We started with an 86-residue helical minibinder, modelled with its first and fourth helices resting against a CHRD domain-containing protein from Pseudomonadota.

This was the target: MIKKTIAALALGLALAGSAMADSGLKFKARLEGFTLAGVPVATNATGDAKVDVIDGGSALQFRVNVAGIDNLLMAHIHVAPIGSATPVKVTEPAGPVAFWFVGGPPPGGTLGETVNGRLAEGFIITNADLVTWPDPNDAMAGTIEGLINAIMEGRASVIVHTSDGDASTTVPVAGDSPAGELRGTLR

And this was the starting binder: MSDKEYRLLGALLEMVANKIMGMSSEEIKEKFVKAYKEAAGDEDVDEEEIERILKAILGLSDKEAVKLFKKLYSLARKEQERRRRQ

Modelled complex:
Amino acid sequence: MIKKTIAALALGLALAGSAMADSGLKFKARLEGFTLAGVPVATNATGDAKVDVIDGGSALQFRVNVAGIDNLLMAHIHVAPIGSATPVKVTEPAGPVAFWFVGGPPPGGTLGETVNGRLAEGFIITNADLVTWPDPNDAMAGTIEGLINAIMEGRASVIVHTSDGDASTTVPVAGDSPAGELRGTLR
Amino acid sequence: MSDKEYRLLGALLEMVANKIMGMSSEEIKEKFVKAYKEAAGDEDVDEEEIERILKAILGLSDKEAVKLFKKLYSLARKEQERRRRQ
Repeated sequence: MIKKTIAALALGLALAGSAMADSGLKFKARLEGFTLAGVPVATNATGDAKVDVIDGGSALQFRVNVAGIDNLLMAHIHVAPIGSATPVKVTEPAGPVAFWFVGGPPPGGTLGETVNGRLAEGFIITNADLVTWPDPNDAMAGTIEGLINAIMEGRASVIVHTSDGDASTTVPVAGDSPAGELRGTLR
Repeated sequence: MSDKEYRLLGALLEMVANKIMGMSSEEIKEKFVKAYKEAAGDEDVDEEEIERILKAILGLSDKEAVKLFKKLYSLARKEQERRRRQ
């Protein structure tokens, strides 16, 4: 009985004539040292992300955990364009920002100098929280449905960005990788 | 700060972040003009201010852009905290 179901709020209330909603889609990513452009980053930092589809597919709930991140600057979901080779490898361009866990407008999440633990916990996002990512081939850009499609195709990535503010750095390194220090494709 | 000012601060944060991430100047200009207009409302668009802001930000070094981002973020967080306490 493996079927795709979208978790609904008030599941106990929807139990009559219909079964309690089965588990929704769940996705995860293991984060590793790559920039948004696919350049390797020498880092001992680690991380993971988990995503649950909730509210009948109209919302997502995120958890993002990291260890050993210094100089946290920003953290995002990025979505590669429709037509990318899929799943998008961490060595390939990640695409534009679709959502800001940290550092964005309006500011979301906690920006810290050193992070060991929950970078984002219990984030529930809807259409209103998303950036409409620029993709002329994606009629659903900026929607939860569009983001779920991107995740299922392996086009969505979680990326954590760092910077120590030192202009002398010529290669991405731990604690100073503005284009991304940790990256993982959601699947 | 006012709701409009807060939205404009958000547009600035996004523009500086896009520069930090390596977005081209042409794409930054397009996205910022759109974000500024959405934040300000069409009637309140100051085209000369947009051009001054674009010139200032696109001329920043990477180090300067990161410093500016952190300052803008600090202001936005203080305002967000103020709004949450109300």

On the binder's helix 1, Met21 nestled among the target's Leu36, Met74, His76 and His161, while Glu14, Ala17 and Ile20 met target Pro105, Trp100 and Leu73, respectively. On helix 4, Phe69 covered target Leu73 and Met74, and Tyr73, Ala76, Arg77 and Gln80 gathered around Pro107, in a target loop rich in proline and glycine. Every structure and outcome here came from computation, with nothing measured. Each mutant was compared with the parent, the best design up to that point.

The first mutant had tryptophan in place of Gly10, phenylalanine in place of Tyr73 and tyrosine in place of Arg77, and its predicted affinity came out about flat. The tryptophan lay along target Gly104 to Pro106, but the binder shifted, and helix 4 gave up contacts with target Pro107. Gains and losses may have cancelled, and the parent stayed.

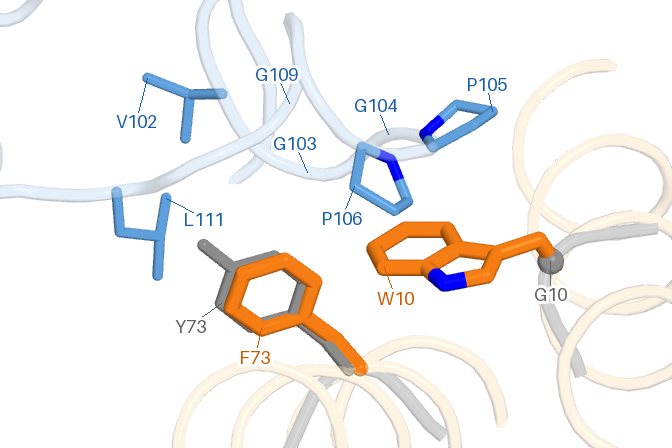
Phenylalanine for Tyr73 and tryptophan for Gly10 near target Pro105 and Leu111, with old side chains gray, new ones orange and target residues blue. These views use one predicted model apiece and draw its polar contacts as dashes; the description keeps to bonds found in a majority of the models.

With tyrosine in place of Ile20, leucine in place of Lys70 and glycine in place of Tyr73, the complex was predicted to be far looser. No reliable placement emerged. Losing the ring that covered target Gly103, Pro107 and Leu111 was one plausible cause, especially as glycine also destabilizes helices.

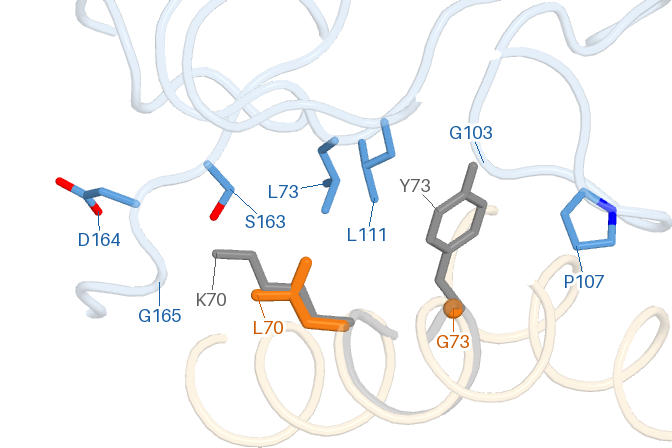
Glycine for Tyr73 and leucine for Lys70, overlaid on the parent's pose, with target Leu73, Pro107 and Ser163.

Given glutamate in place of Gly10, threonine in place of Ala17 and aspartate in place of Met21, the binder was expected to prove far inferior. Its position became uncertain. Aspartate probably suited Met21's niche poorly, since burying a charge beside target Leu36 and Met74 would be costly, though the other swaps could have contributed.

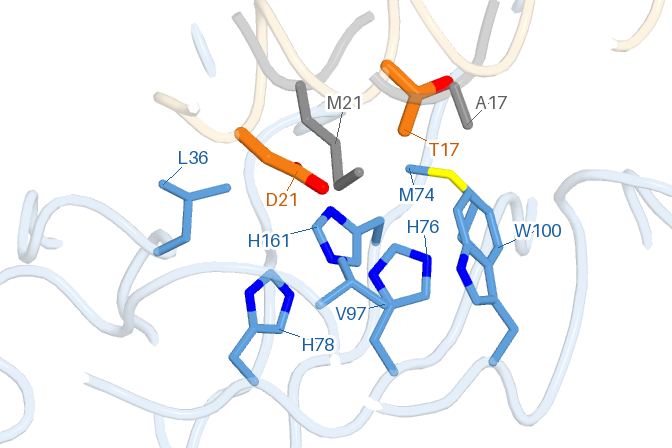
Aspartate for Met21 and threonine for Ala17, with target Met74, His76 and Trp100.

The mutant with tryptophan in place of Glu14 and methionine in place of Phe69 looked like a worse binder in the prediction. Methionine kept the ring's target partners, Leu73, Met74 and Gly103, but tryptophan only grazed target Pro105. Binder Lys63 gained a salt bridge to target Asp166, apparently too little to compensate.

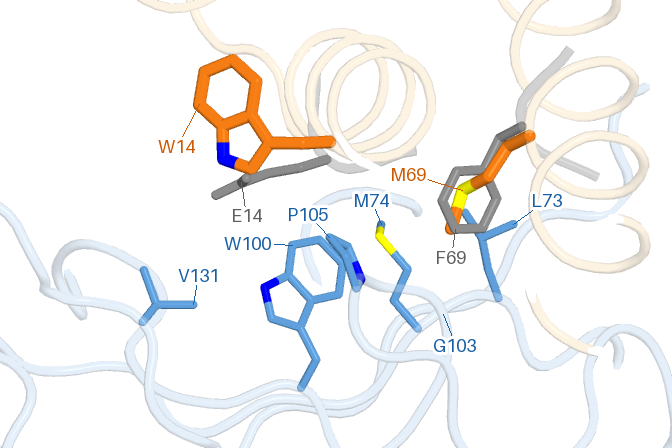
Methionine for Phe69 and tryptophan for Glu14, with target Leu73, Met74 and Pro105.

Next came tyrosine in place of both Ile20 and Phe69, with asparagine in place of Lys70, and predicted affinity went sharply down. There was no trustworthy structure to inspect. All three original residues bordered target Leu73, so the tyrosines may have crowded that greasy patch.

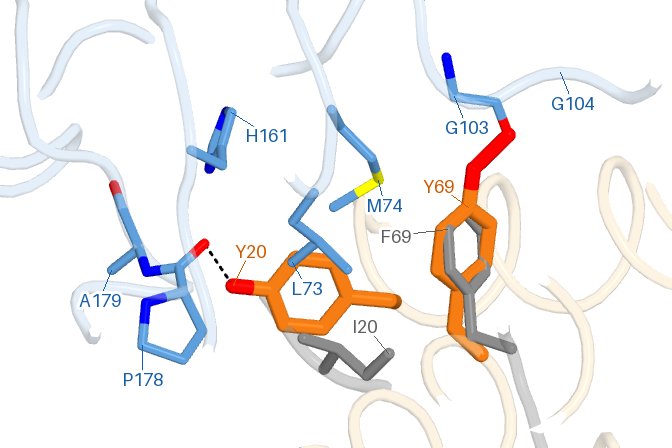
Tyrosines for Phe69 and Ile20, with target Leu73, Met74 and Pro178.

The complex bearing glutamine in place of Asp62 and lysine in place of Arg77 was computed to be tighter, and this mutant became the parent. The binder shifted, with lysine still against target Pro107. Glutamine brushed target Pro178, where aspartate had lacked a steady partner. Shedding a negative charge may have helped, but these small contact changes did not settle the cause.

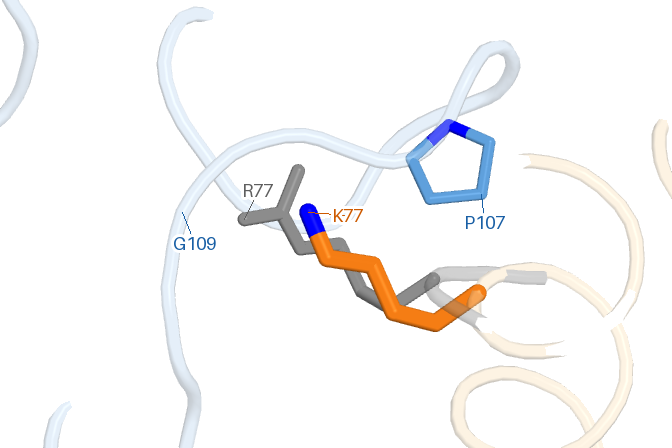
Lysine for Arg77, with target Pro107 and Gly109.

With threonine in place of Leu13, valine in place of Ile20 and phenylalanine in place of Tyr73, the binder was predicted to be superior, and all three swaps were carried forward. Threonine just reached target Gly104, valine kept isoleucine's light contacts, and binder Glu14 settled against target Pro105, although Phe69 left target Gly103. Phenylalanine 73 gave up tyrosine's hydrogen bonds to the target backbone at Gly108 and Gly109, yet lay against Gly103, Pro107, Gly108 and Leu111. The hydroxyl thus seemed dispensable, though no single swap could claim the gain.

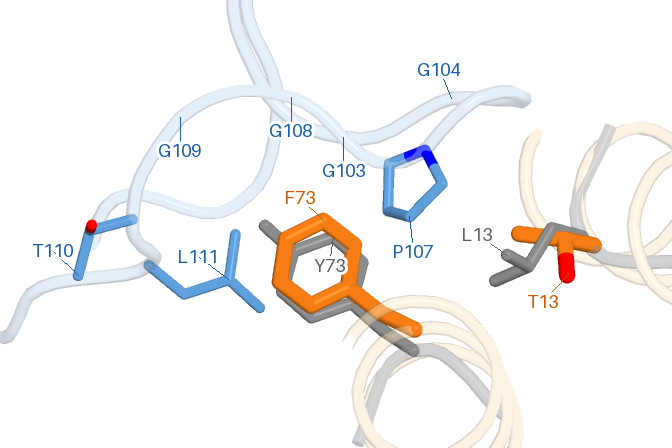
Phenylalanine for Tyr73 and threonine for Leu13, with target Gly104, Pro107 and Leu111.

The mutant carrying leucine in place of Gly10 and glycine in place of Met21 looked far worse as a predicted binder, and could not be placed with confidence. Glycine left nothing to fill the niche by target Met74 and His76, while leucine may have crowded target Pro105.

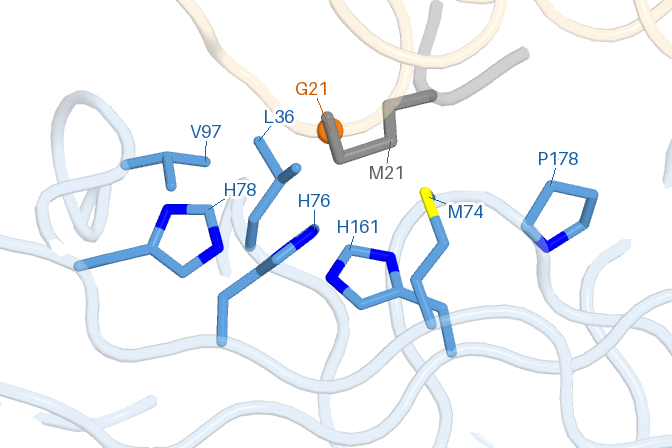
Glycine for Met21, with target Leu36, Met74, His76 and His161.

For isoleucine in place of Lys70 and glycine in place of Ala76, computed affinity fell steeply. In this parent, the lysine leaned on target Leu73 and the alanine on target Pro107, and their replacements hardly reached either. Binder Lys63, Val66 and Lys77 also lost packing, suggesting that helix 4 had loosened along its length.

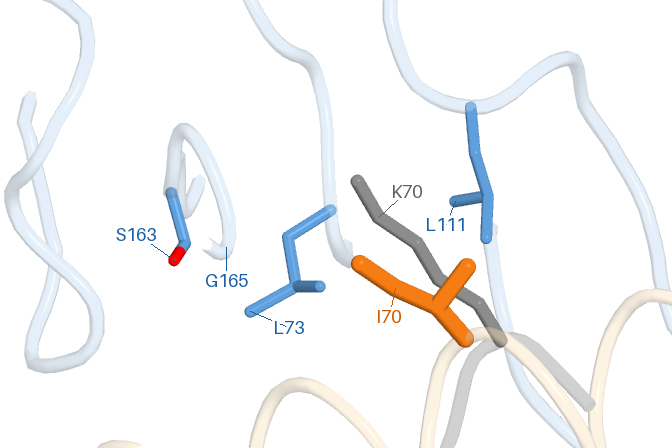
Isoleucine for Lys70, with target Leu73, Leu111 and Gly165.

Tryptophan in place of Tyr6 and serine in place of Val66 gave a complex predicted to be much looser. Tryptophan lay on target Pro106 and Pro107, and serine traded valine's packing on target Ser163 for a hydrogen bond. But the binder moved, and its Phe73 and Ala76 came off target Pro107. New contacts along helix 1 apparently could not make up for that.

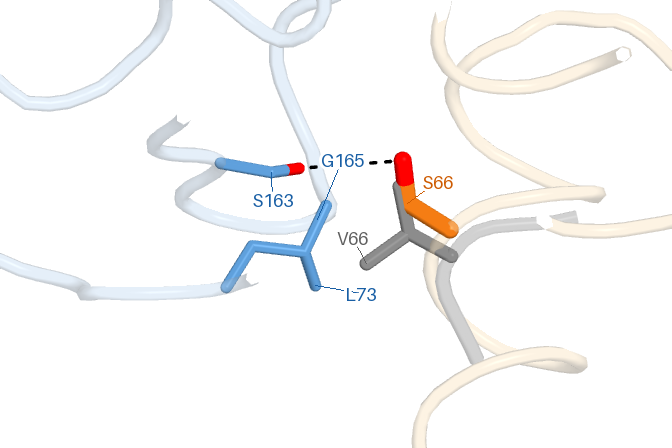
Serine for Val66, with target Leu73, Ser163 and Gly165.

With isoleucine in place of Gln62 and lysine in place of Gln80, the binder was expected to be greatly inferior. Gln62 had by now settled against target Pro178, which isoleucine only skimmed. Gln80 had hydrogen-bonded to the backbone of target Pro107, whereas lysine bonded to that of Gly109. Binder Phe73 and Ala76 again lost Pro107, perhaps outweighing the packing gained elsewhere.

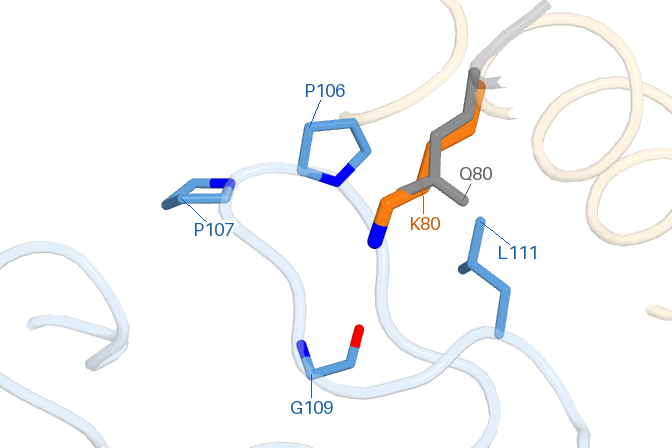
Lysine for Gln80, with target Pro107, Gly109 and Leu111.

The mutant with tyrosine in place of Gly10 and isoleucine in place of Ala17 was modelled as a far worse binder. No dependable pose was found. Alanine's methyl group had sat directly against target Trp100, so a branched side chain may not have fitted, although the tyrosine could not be excluded as a cause.

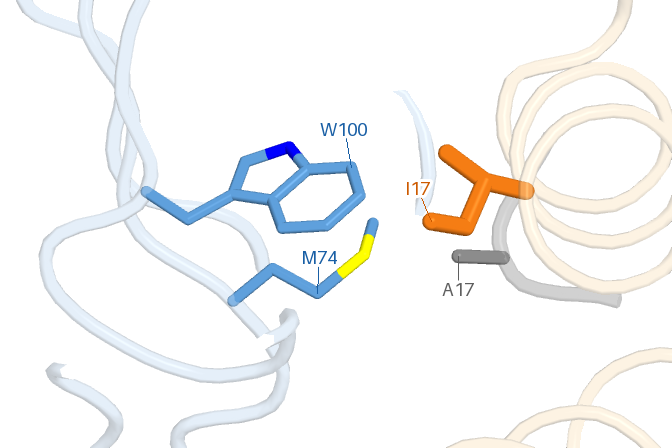
Isoleucine for Ala17, with target Met74 and Trp100.

Asparagine in place of Lys77 and arginine in place of Gln80 sent predicted affinity far down. The shorter asparagine lost lysine's packing on target Pro107 and its hydrogen bond to the Gly109 backbone. Arginine still touched target Pro107 but bonded to the Pro106 backbone instead. Binder Phe73 and Ala76 slipped off Pro107 too, suggesting a weakened hold on the loop.

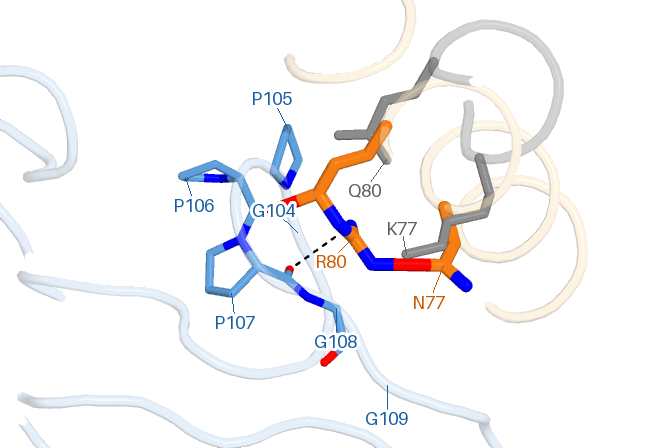
Arginine for Gln80 and asparagine for Lys77, with target Pro106, Pro107 and Gly109.

The complex with isoleucine in place of Lys31, on helix 2, and tyrosine in place of Gln62 was computed to be far looser. Isoleucine found target Pro134, but tyrosine scarcely met target Pro178. The binder shifted, and its Lys63, Val66 and Lys70 left target Gly165, Ser163 and Leu73, respectively. That probably cost more than the new contacts offered.

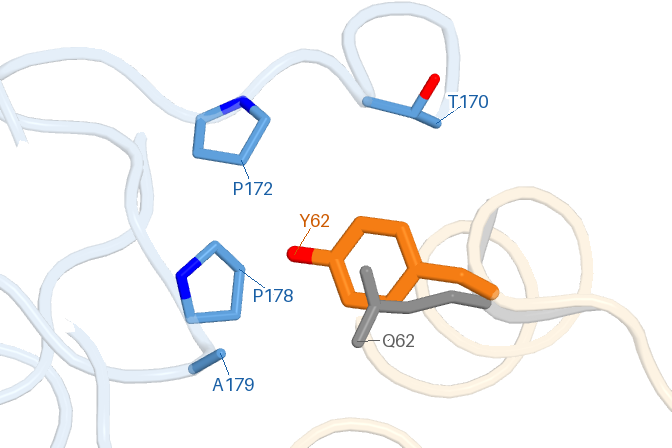
Tyrosine for Gln62, with the parent overlaid on the new pose, near target Pro172 and Pro178.

Given glycine in place of Glu14 and phenylalanine in place of Ala76, the binder was predicted to prove far inferior, with no convincing placement. Glycine removed the side chain that had rested on target Pro105, and phenylalanine may have been too large for alanine's spot against target Pro107.

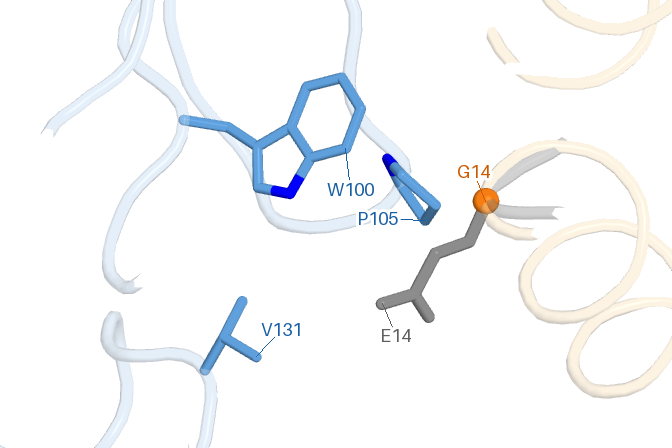
Glycine for Glu14, with target Trp100, Pro105 and Val131.

The mutant with valine in place of Met15 and isoleucine in place of Ala40 looked like a better binder in the prediction, and both swaps were kept. Neither position, on helices 1 and 2, had a steady target contact before or after, and binder Lys63 lost its packing on target Gly165. The contacts did not explain the gain, though improved packing within the binder was one possibility.

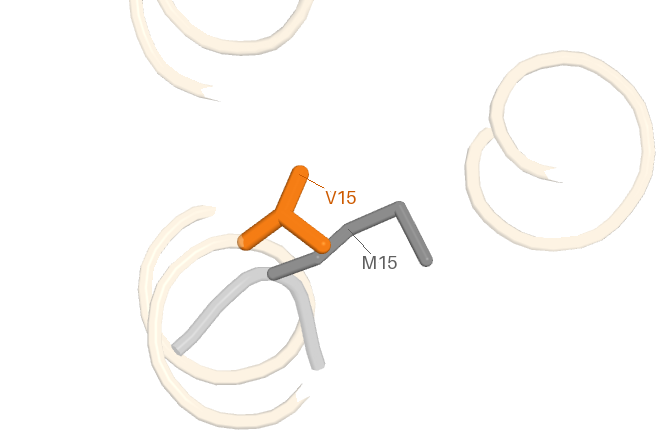
Valine for Met15, with no target residue close enough to draw.

That was the best design overall, predicted to be far better than the start. It carried Thr13, Val15, Val20, Ile40, Gln62, Phe73 and Lys77.

Here was its sequence: MSDKEYRLLGALTEVVANKVMGMSSEEIKEKFVKAYKEAIGDEDVDEEEIERILKAILGLSQKEAVKLFKKLFSLAKKEQERRRRQ

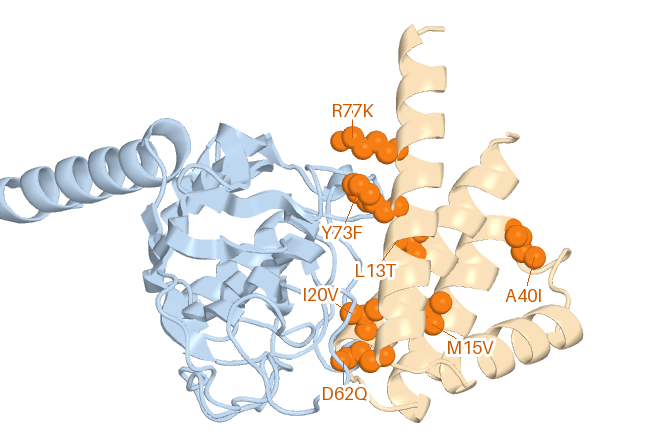
The whole final complex, with the target pale blue, the binder pale orange and side chains that differ from the start as orange spheres.

So what did this target want? Over its Leu73, Met74, Trp100 and nearby histidines, the predictions favored nonpolar binder side chains: a flexible methionine at 21, a small alanine at 17 and a phenylalanine at 69. Around its Pro107 loop, they favored an aromatic ring at binder position 73, alanine at 76, and long polar side chains, Lys77 and Gln80, able to hydrogen-bond to the backbone. Binder Glu14, Gln62, Val66 and Lys70 supplied supporting packing.

Because the swaps always came in groups, these preferences remained inferences. Still, the predictions went against designs that put aspartate or glycine at 21, bulk at 17, 20 or 76, or glycine at contacting helix positions. Above all, they favored keeping helix 4 seated around target Pro107, since no mutant that lost packing there came out ahead, whatever it gained elsewhere.